# Side-chain swaps in a nanobody against a DNA ligase BRCT domain

The target is the BRCT domain of DNA ligase from Brevibacillus brevis.

Target sequence: GADLPFSGKTIVLTGTLTQMSRQEAEEAIARLGGKVTGSVSKKTDLVIAGEKAGSKLEKAEKLGVAVMDEAGFLQVLESNA

Starting nanobody, numbered sequentially along the chain: QVQLVETGGGLVQPGGSLRLSCAASGFTFYTFGMGWARQVPGKGLEWVSRIKNGGSKYYQDSVKGRFTISRDNAKSTVYLQMNSLKPEDTAVYYCAKLWWGEYSRASLWGQGTQVTVSS

Computed backbone of the complex, before any changes:
Amino acid sequence: GADLPFSGKTIVLTGTLTQMSRQEAEEAIARLGGKVTGSVSKKTDLVIAGEKAGSKLEKAEKLGVAVMDEAGFLQVLESNA
Amino acid sequence: QVQLVETGGGLVQPGGSLRLSCAASGFTFYTFGMGWARQVPGKGLEWVSRIKNGGSKYYQDSVKGRFTISRDNAKSTVYLQMNSLKPEDTAVYYCAKLWWGEYSRASLWGQGTQVTVSS
């Protein structure tokens, strides 16, 4: 509902996560109210960046889109377990 | 890197007890649910018990009252206490790391430990 951490947010995953697959992360984000998309745009609310993140991270920085690393993502999951 | 290592299997007589341990490494243990499944000879893999990251527990009907799942987050270890063992409990037991928020799917399996219940 409205209290979920990613409610109403459009999120892009980039790079490699170390503790779960991309599919698992996408489903976790969905359970927390978010919508994962493939491209970074001005409408993107958050980029979650794993290891060796590439051009999507650079685009997020250029567009002023908020960035969270894997540790931050895991903290959200822990808080909402 | 991400690993699950089961120990504690062995040969035991009917009515006996065993305690299985599963040491986890390479991930934030508390964040994920954990489980035990078993491969009974000639049959498919079946869930035995699961424990959510918040501590809620599930058991298949055939083991309720006899088996207890638990976790120690400080040691990154999940346990299965198996009491009143029966020959039909004979199987390879596998530890599993579960998907976050979805407790019917495993993202990782251990190597398994053999439990044999025989006279």
């Amino acid at each position: 509902g409205a209290d979920l951490p990613f409610s109403g947010k459009t999120i892009v995953l980039t790079g490699t996560l170390t503790q779960m697959s991309r599919q698992e992360a996408e489903e976790a984000i969905a359970r927390l109210g978010g919508k994962v998309t493939g491209s970074v745009s001005k409408k993107t609310d958050l980029v979650i960046a794993g290891e060796k993140a590439g051009s999507k991270l650079e685009k997020a920085e250029k567009l002023g889109v908020a960035v969270m690393d894997e540790a931050g993502f895991l903290q959200v999951l822990e808080s909402n377990a | 890197q991400v690993q699950l290592v089961e120990t504690g299997g062995g040969l035991v007589q009917p009515g006996g007890s065993l305690r299985l341990s599963c040491a986890a490494s390479g991930f934030t243990f508390y964040t994920f649910g954990m489980g035990w499944a078993r491969q009974v000879p000639g049959k498919g893999l079946e869930w035995v018990s699961r424990i959510k990251n918040g501590g809620s527990k599930y058991y298949q009907d055939s083991v309720k009252g006899r088996f207890t799942i638990s976790r120690d987050n400080a040691k990154s270890t999940v346990y299965l206490q198996m009491n009143s063992l029966k020959p039909e409990d004979t199987a390879v037991y596998y530890c599993a790391k579960l998907w976050w928020g979805e407790y019917s799917r495993a993202s990782l399996w251990g190597q398994g430990t053999q439990v044999t219940v025989s006279s």

Nothing here is measured; the structures and outcomes are all computed predictions.

## T31→V

The first mutant puts valine in place of T31 in the binder's CDR1, a threonine that only grazes the target's helical residues L74, L77 and E78. The predicted affinity of T31→V is higher than that of the starting design.

V31 makes the same light contacts. Valine has nearly the shape of threonine, with a methyl group in place of the hydroxyl, so it probably suits the neighboring leucines better. This mutant becomes the working design.

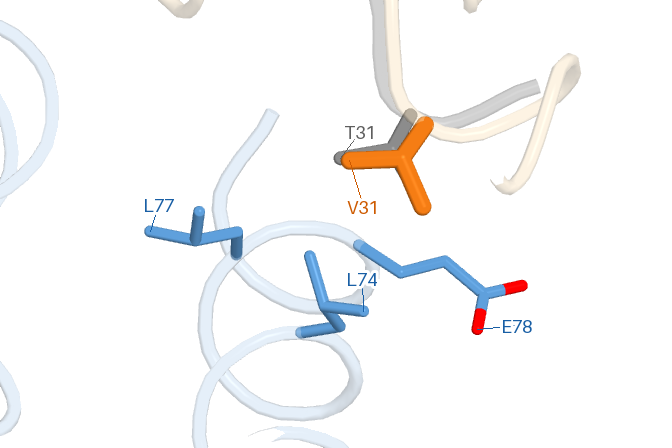
T31→V beside target L74, L77 and E78, with the old side chain in gray, the new one in orange and target residues in blue. Here and below, any dashes link polar atoms that lie close in one sampled model; the description keeps to bonds found in a majority of the models.

## W100→V

In the binder's CDR3, W100 lies against target A28, R31, L32, L77 and N80 and forms a hydrogen bond to the backbone of L77. With valine in its place, the mutant shows far poorer predicted binding than the working design.

No reliable bound arrangement emerges. Valine is hydrophobic, but it is presumably too short to cover the surface that the indole ring spans, and its side chain cannot donate a hydrogen bond. W100 stays.

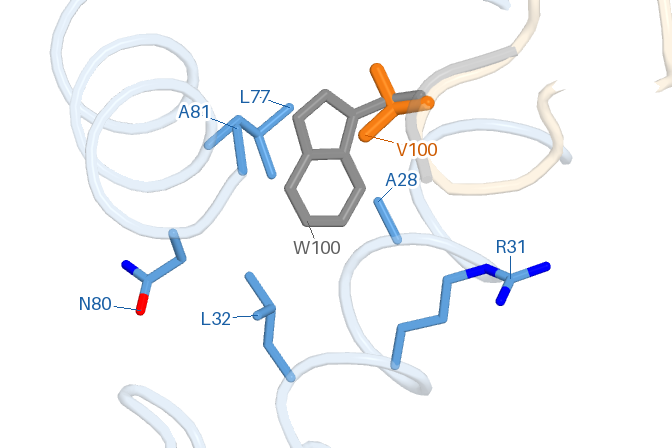
W100→V superimposed on the earlier design's pose, with target A28, R31, L32, L77, N80 and A81.

## S107→D

This swap brings aspartate to CDR3 position 107, where serine makes only slight contact with target E24. Set against the working design, S107→D is predicted to underperform by a wide margin.

The mutant cannot be placed on the target with confidence. Aspartate adds both bulk and a negative charge near a glutamate, and either could be responsible. The serine is kept.

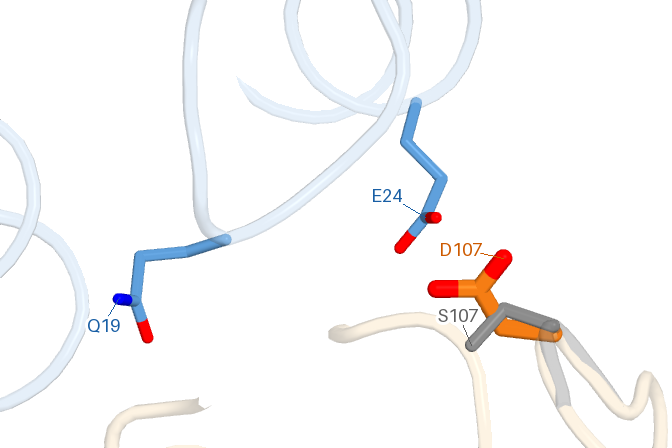
S107→D laid onto the earlier design's pose, with target Q19 and E24.

## F32→R

Arginine replaces F32 of CDR1, whose ring rests on M20 in a target loop. Taken alone, F32→R is expected to bind the target much less tightly than the working design.

The prediction gives no dependable pose from which to read new contacts. An aromatic ring and a methionine make a good nonpolar pair, and burying a charged group in the ring's place is likely to be costly. The swap is dropped.

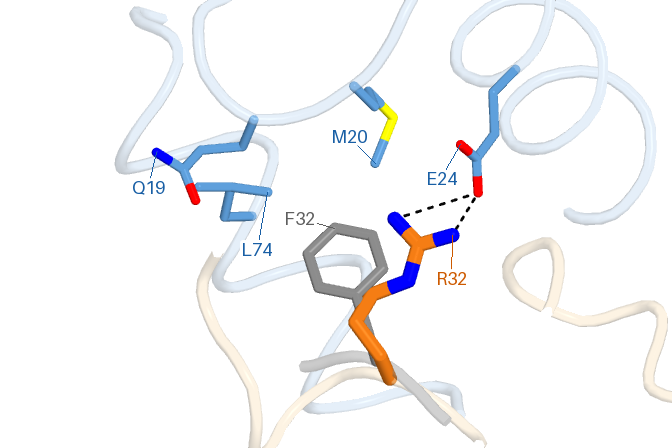
F32→R with target Q19, M20, E24 and L74.

## W99→D

The binder's W99, in CDR3, lies along Q23, E24 and E27 of a target helix and is here exchanged for aspartate. Compared with that of the working design, the mutant's computed affinity appears far lower.

Its position on the target is uncertain. Tryptophan can cover the methylene groups of glutamine and glutamate side chains, and losing that broad surface is a plausible cause. A carboxylate facing the glutamates may add repulsion. W99 remains.

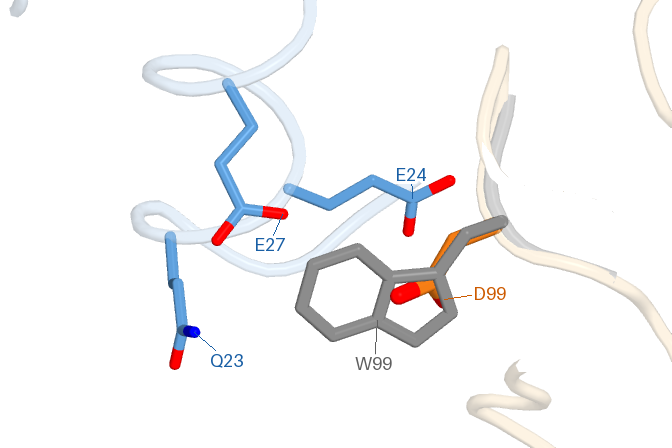
W99→D beside target Q23, E24 and E27.

## R105→P

Proline takes the place of R105, a CDR3 residue that forms a salt bridge with target E27. The R105→P mutant shows much poorer modelled binding than the working design.

No convincing complex is found. Proline cannot supply the charge pairing, and because it restricts the backbone and lacks an amide hydrogen, it may also distort CDR3. The working design keeps its arginine.

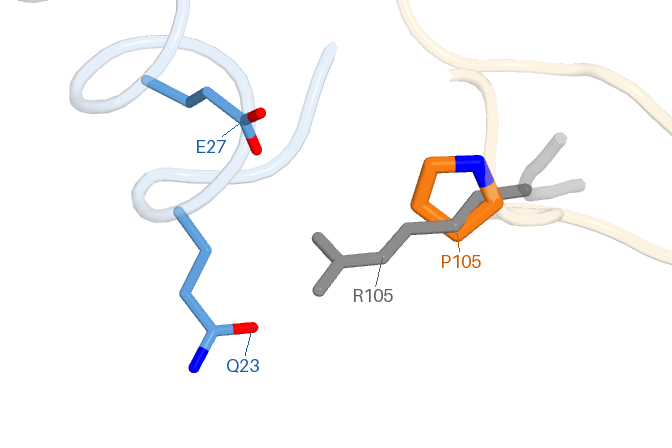
R105→P with target Q23 and E27.

## V31→I

The working design's V31 just reaches target L74, L77 and E78, and this swap lengthens it by one carbon to isoleucine. In the predicted ranking, V31→I outperforms the working design.

I31 now sits against target L77 and E78. Elsewhere, binder Y30 gains a hydrogen bond to target E78, while binder R105 comes close to the like-charged target R31. The longer side chain probably fills space that threonine and valine leave open, and it may help settle the neighboring tyrosine. I31 is carried forward.

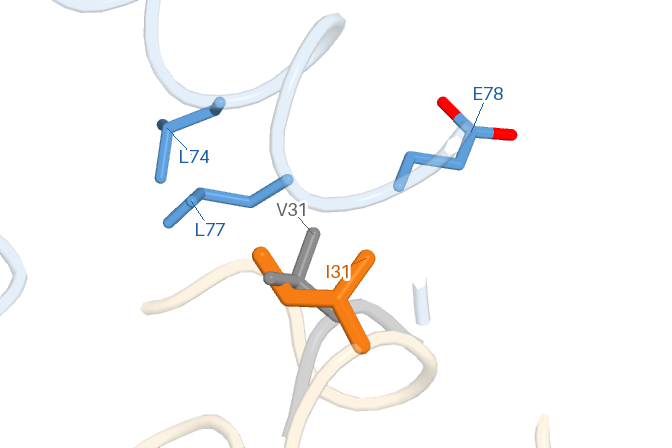
V31→I beside target L74, L77 and E78.

## W99→L

Leucine is substituted for binder W99, which spans target Q23, E24 and E27. On its own, this swap may well make binding far weaker than in the working design, according to the prediction.

L99 keeps the packing against target E24 but loses it at Q23 and E27. Since leucine is uncharged, repulsion cannot be the whole explanation at this position. What leucine and aspartate both lack is the wide, flat face of tryptophan, and W99 is retained.

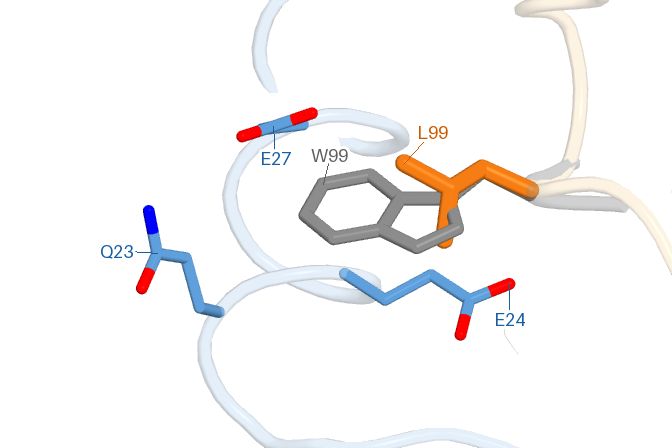
W99→L beside target Q23, E24 and E27.

## R105→Y

Binder R105 pairs with target E27 but also lies near the positive charge of target R31. When tyrosine replaces it, the predicted affinity is lower than that of the working design.

Y105 finds no lasting contact with the target. The like-charge pairing is gone, and binder E102 gains a salt bridge with target R31, yet these changes apparently do not repay the lost bridge to target E27. Tyrosine and proline both point to the value of the arginine, which stays.

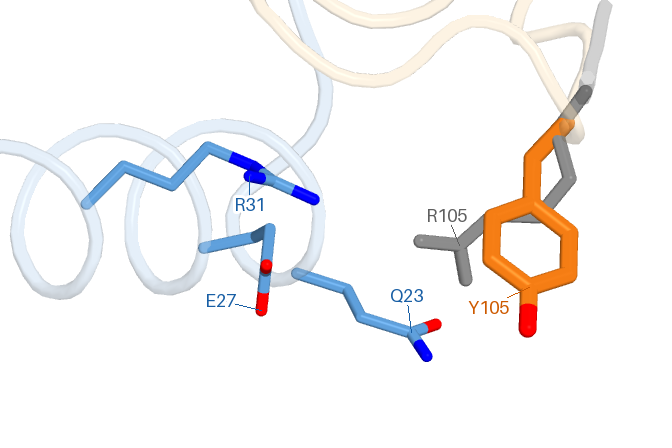
R105→Y with target Q23, E27 and R31.

## G26→T

Threonine adds a side chain at G26 of CDR1, which brushes target Q19. The G26→T mutant shows essentially unchanged predicted binding relative to the working design.

T26 touches target Q19 just as lightly, and the adjacent binder residue F27 loses its packing on that glutamine. Position 26 seems peripheral enough to accept threonine without profiting from it. The swap is not adopted.

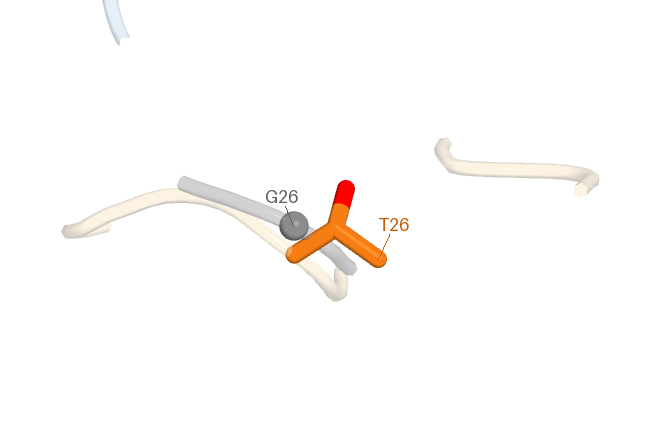
G26→T in close-up, with no target residue near enough to be drawn.

## S107→E

Binder S107, at the fringe of target E24, is changed to glutamate. Ranked against the working design, S107→E falls far behind in predicted binding.

E107 forms a hydrogen bond to the backbone of target S21 but brings its charge close to target E24. Meanwhile, binder E102 trades packing on target R31 for a salt bridge with it. As with aspartate, extra bulk or charge repulsion may be the cause, here outweighing the new polar contacts. S107 stays.

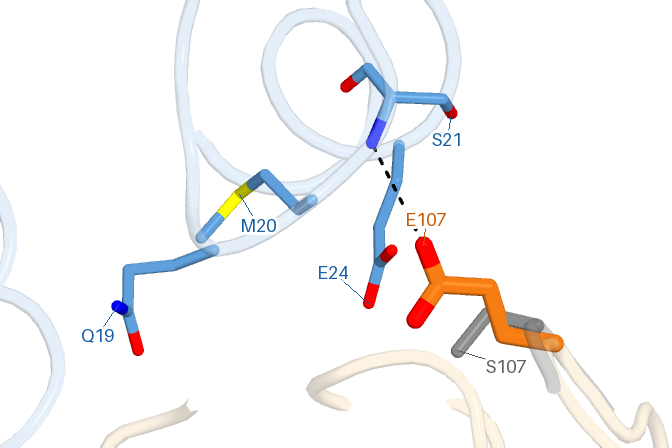
S107→E with target Q19, M20, S21 and E24.

## N53→P

In CDR2, proline replaces N53, which in the working design has only a glancing contact with target A81. Taken alone, the N53→P mutant is predicted to bind more tightly than the working design.

P53 makes no persistent contact with the target, so the contacts do not explain the gain. Proline might hold CDR2 in a favorable shape, but that is conjecture. The working design now carries both I31 and P53.

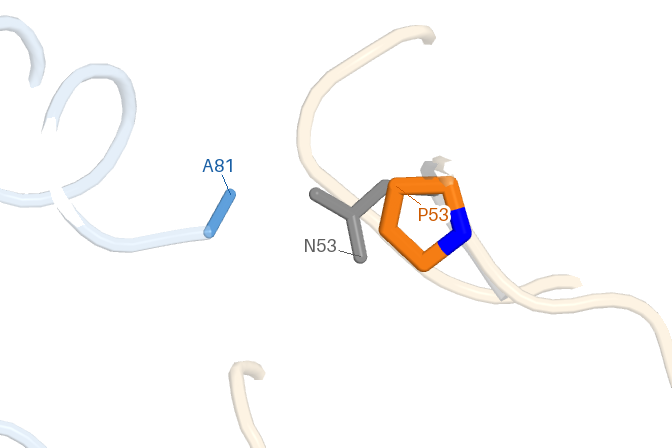
N53→P near target A81.

## L98→I

L98 of CDR3 skims target E24, and this mutant exchanges it for its isomer, isoleucine. The modelled affinity appears lower than that of the working design.

I98 has the same marginal contact, and the differences arise farther along the loop. Binder G101 gains a backbone hydrogen bond to target R31, and binder E102 forms a salt bridge with that arginine while approaching the like-charged target E27. Binder R105 is no longer close to target R31. Branching nearer the backbone may shift CDR3, although these mixed changes give no clear reason for the loss. L98 is kept.

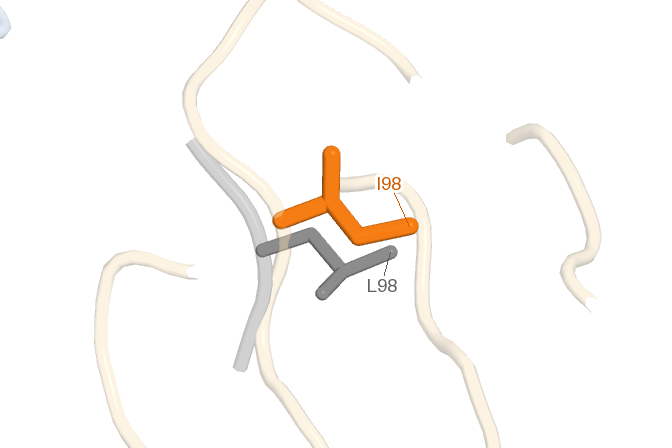
L98→I in close-up, with no target residue within drawing range.

## W100→E

In the current working design, W100 nestles among target A28, L32, L77, N80 and A81, and its backbone forms a hydrogen bond to target E24. With glutamate at this position, the mutant shows far poorer computed binding.

The prediction settles on no trustworthy pose. This patch of the target is largely nonpolar, so a carboxylate would probably give up water for little return, besides covering less surface than the indole. The swap is set aside.

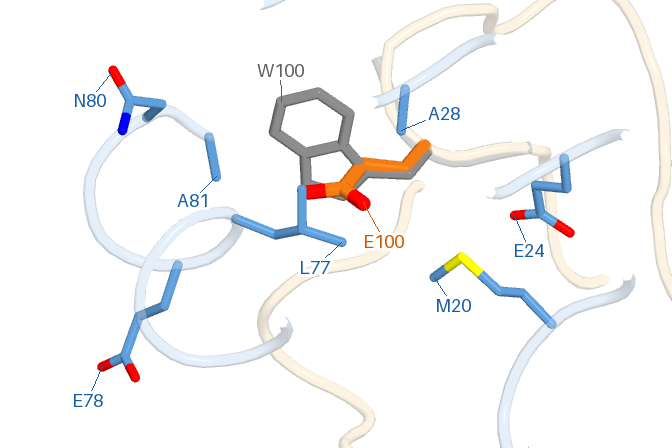
W100→E superimposed on the earlier design's pose, with target M20, E24, A28, L77, E78, N80 and A81.

## W100→I

Isoleucine now replaces binder W100, removing the ring that contacts target A28, L32, L77, N80 and A81. Against the working design, W100→I is predicted to underperform heavily.

The bound arrangement is again unresolved. Isoleucine matches the nonpolar character of the patch, as valine does, which suggests that hydrophobicity is insufficient without the reach and shape of tryptophan. The working design is unchanged.

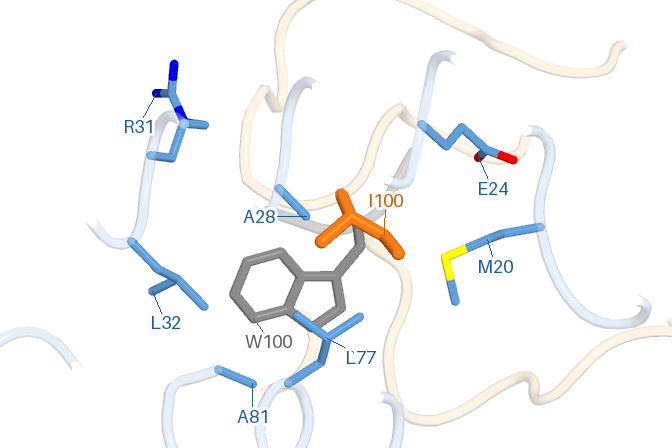
W100→I with target M20, E24, A28, R31, L32, L77 and A81.

## W100→Y

This mutant puts tyrosine at binder position 100, where tryptophan reaches from target A28 and L32 across to L77, N80 and A81. By itself, W100→Y may well bind far less tightly than the working design, the prediction indicates.

Y100 rests on target A28 and L77, but no longer on L32, N80 or A81. Its backbone forms a hydrogen bond to target R31 instead of E24, and its side chain bonds to the backbone of target N80. Binder G101 gains a backbone hydrogen bond to target R31, while binder K97 loses its bond to the backbone of target Q19. A single aromatic ring seems to fill the site incompletely, so W100 stays.

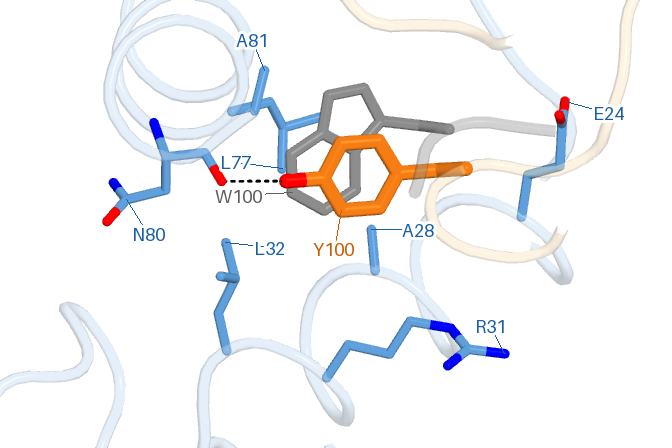
W100→Y with target E24, A28, R31, L32, L77, N80 and A81.

## S107→V

Valine is introduced at binder S107, which lightly touches target E24. The mutant's predicted affinity, compared with that of the working design, is much lower.

No well-defined complex results. Valine has no charge, so repulsion cannot account for every result here. Aspartate, glutamate and valine are all larger than serine and all lack its hydroxyl, which suggests that the position needs serine's small size or its particular hydrogen bonding. The serine remains.

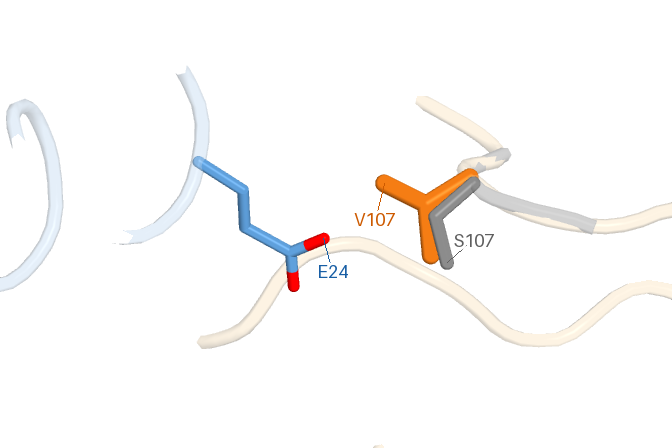
S107→V laid onto the earlier design's pose, with target E24.

## W99→H

Histidine replaces binder W99, whose indole covers target Q23, E24 and E27. The W99→H mutant shows much poorer predicted binding than the working design.

H99 leans on target E24 and forms a hydrogen bond to E27, but the packing on Q23 and E27 is lost. Together with aspartate and leucine, this suggests that broad coverage of the helix counts for more than an added polar contact. The tryptophan is kept.

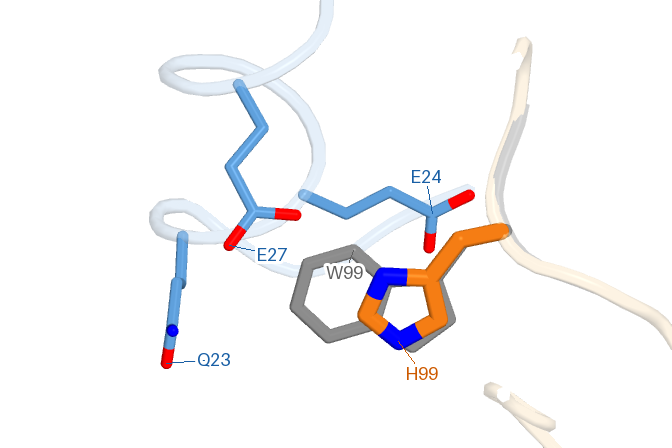
W99→H beside target Q23, E24 and E27.

## F27→I

F27 of CDR1 lies against Q19 in a target loop and is swapped here for isoleucine. In the computed comparison, F27→I underperforms the working design.

I27 scarcely reaches target Q19. The reduced contact may contribute, but G26→T also loses this packing with little effect, so the phenyl ring may additionally support the shape of CDR1. F27 is retained.

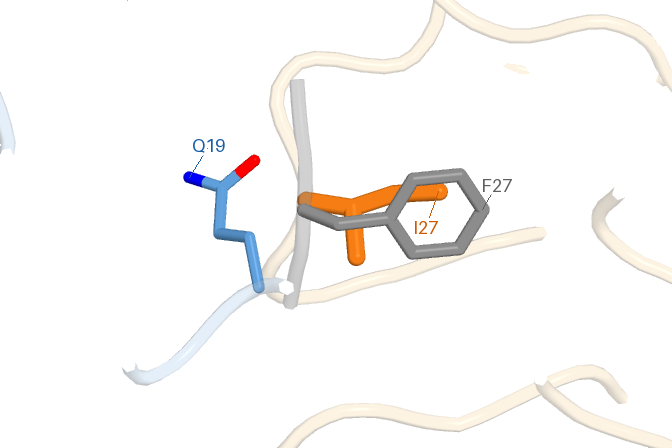
F27→I near target Q19.

## T31→I with N53→P

The best design of the series differs from the start by T31→I, reached by way of valine, and N53→P. Its predicted binding is far better than that of the starting nanobody, although confidence in the modelled interface is only moderate.

Final sequence: QVQLVETGGGLVQPGGSLRLSCAASGFTFYIFGMGWARQVPGKGLEWVSRIKPGGSKYYQDSVKGRFTISRDNAKSTVYLQMNSLKPEDTAVYYCAKLWWGEYSRASLWGQGTQVTVSS

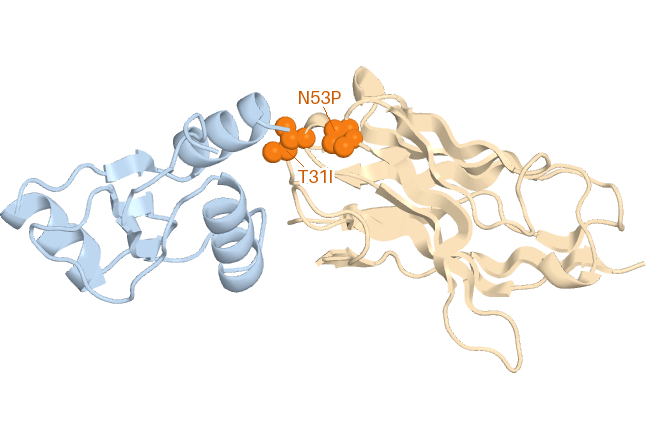
The whole final complex, with the target in pale blue, the binder in pale orange and the side chains from T31→I and N53→P as orange spheres.

## What the predictions favor against this target

The predictions favor a pair of tryptophans in CDR3 as the core of the interface. Binder W99 covers target Q23, E24 and E27, while binder W100 occupies the mostly nonpolar patch formed by target A28, L32, L77, N80 and A81. Every smaller replacement tried, whether aliphatic, acidic or aromatic, brings a large predicted loss. Arginine is preferred at binder position 105, where it pairs with target E27 despite the nearby target R31.

In CDR1, the favored side chains are phenylalanines at 27 and 32, against target Q19 and M20, and a nonpolar residue at 31, where isoleucine ranks above valine and valine above threonine. Hydrogen bonds from binder T28 and K97 to target Q19 and from binder Y30 to target E78 complete the modelled interface, along with binder E102 resting on target R31, though no swap tests these residues directly.

Positions with little target contact also matter: the predictions prefer proline at binder position 53, leucine at 98 and serine at 107, while 26 accepts glycine or threonine. They argue against shrinking either tryptophan, placing arginine at 32, giving up the salt bridge at 105, or putting a larger acidic or branched residue at 107.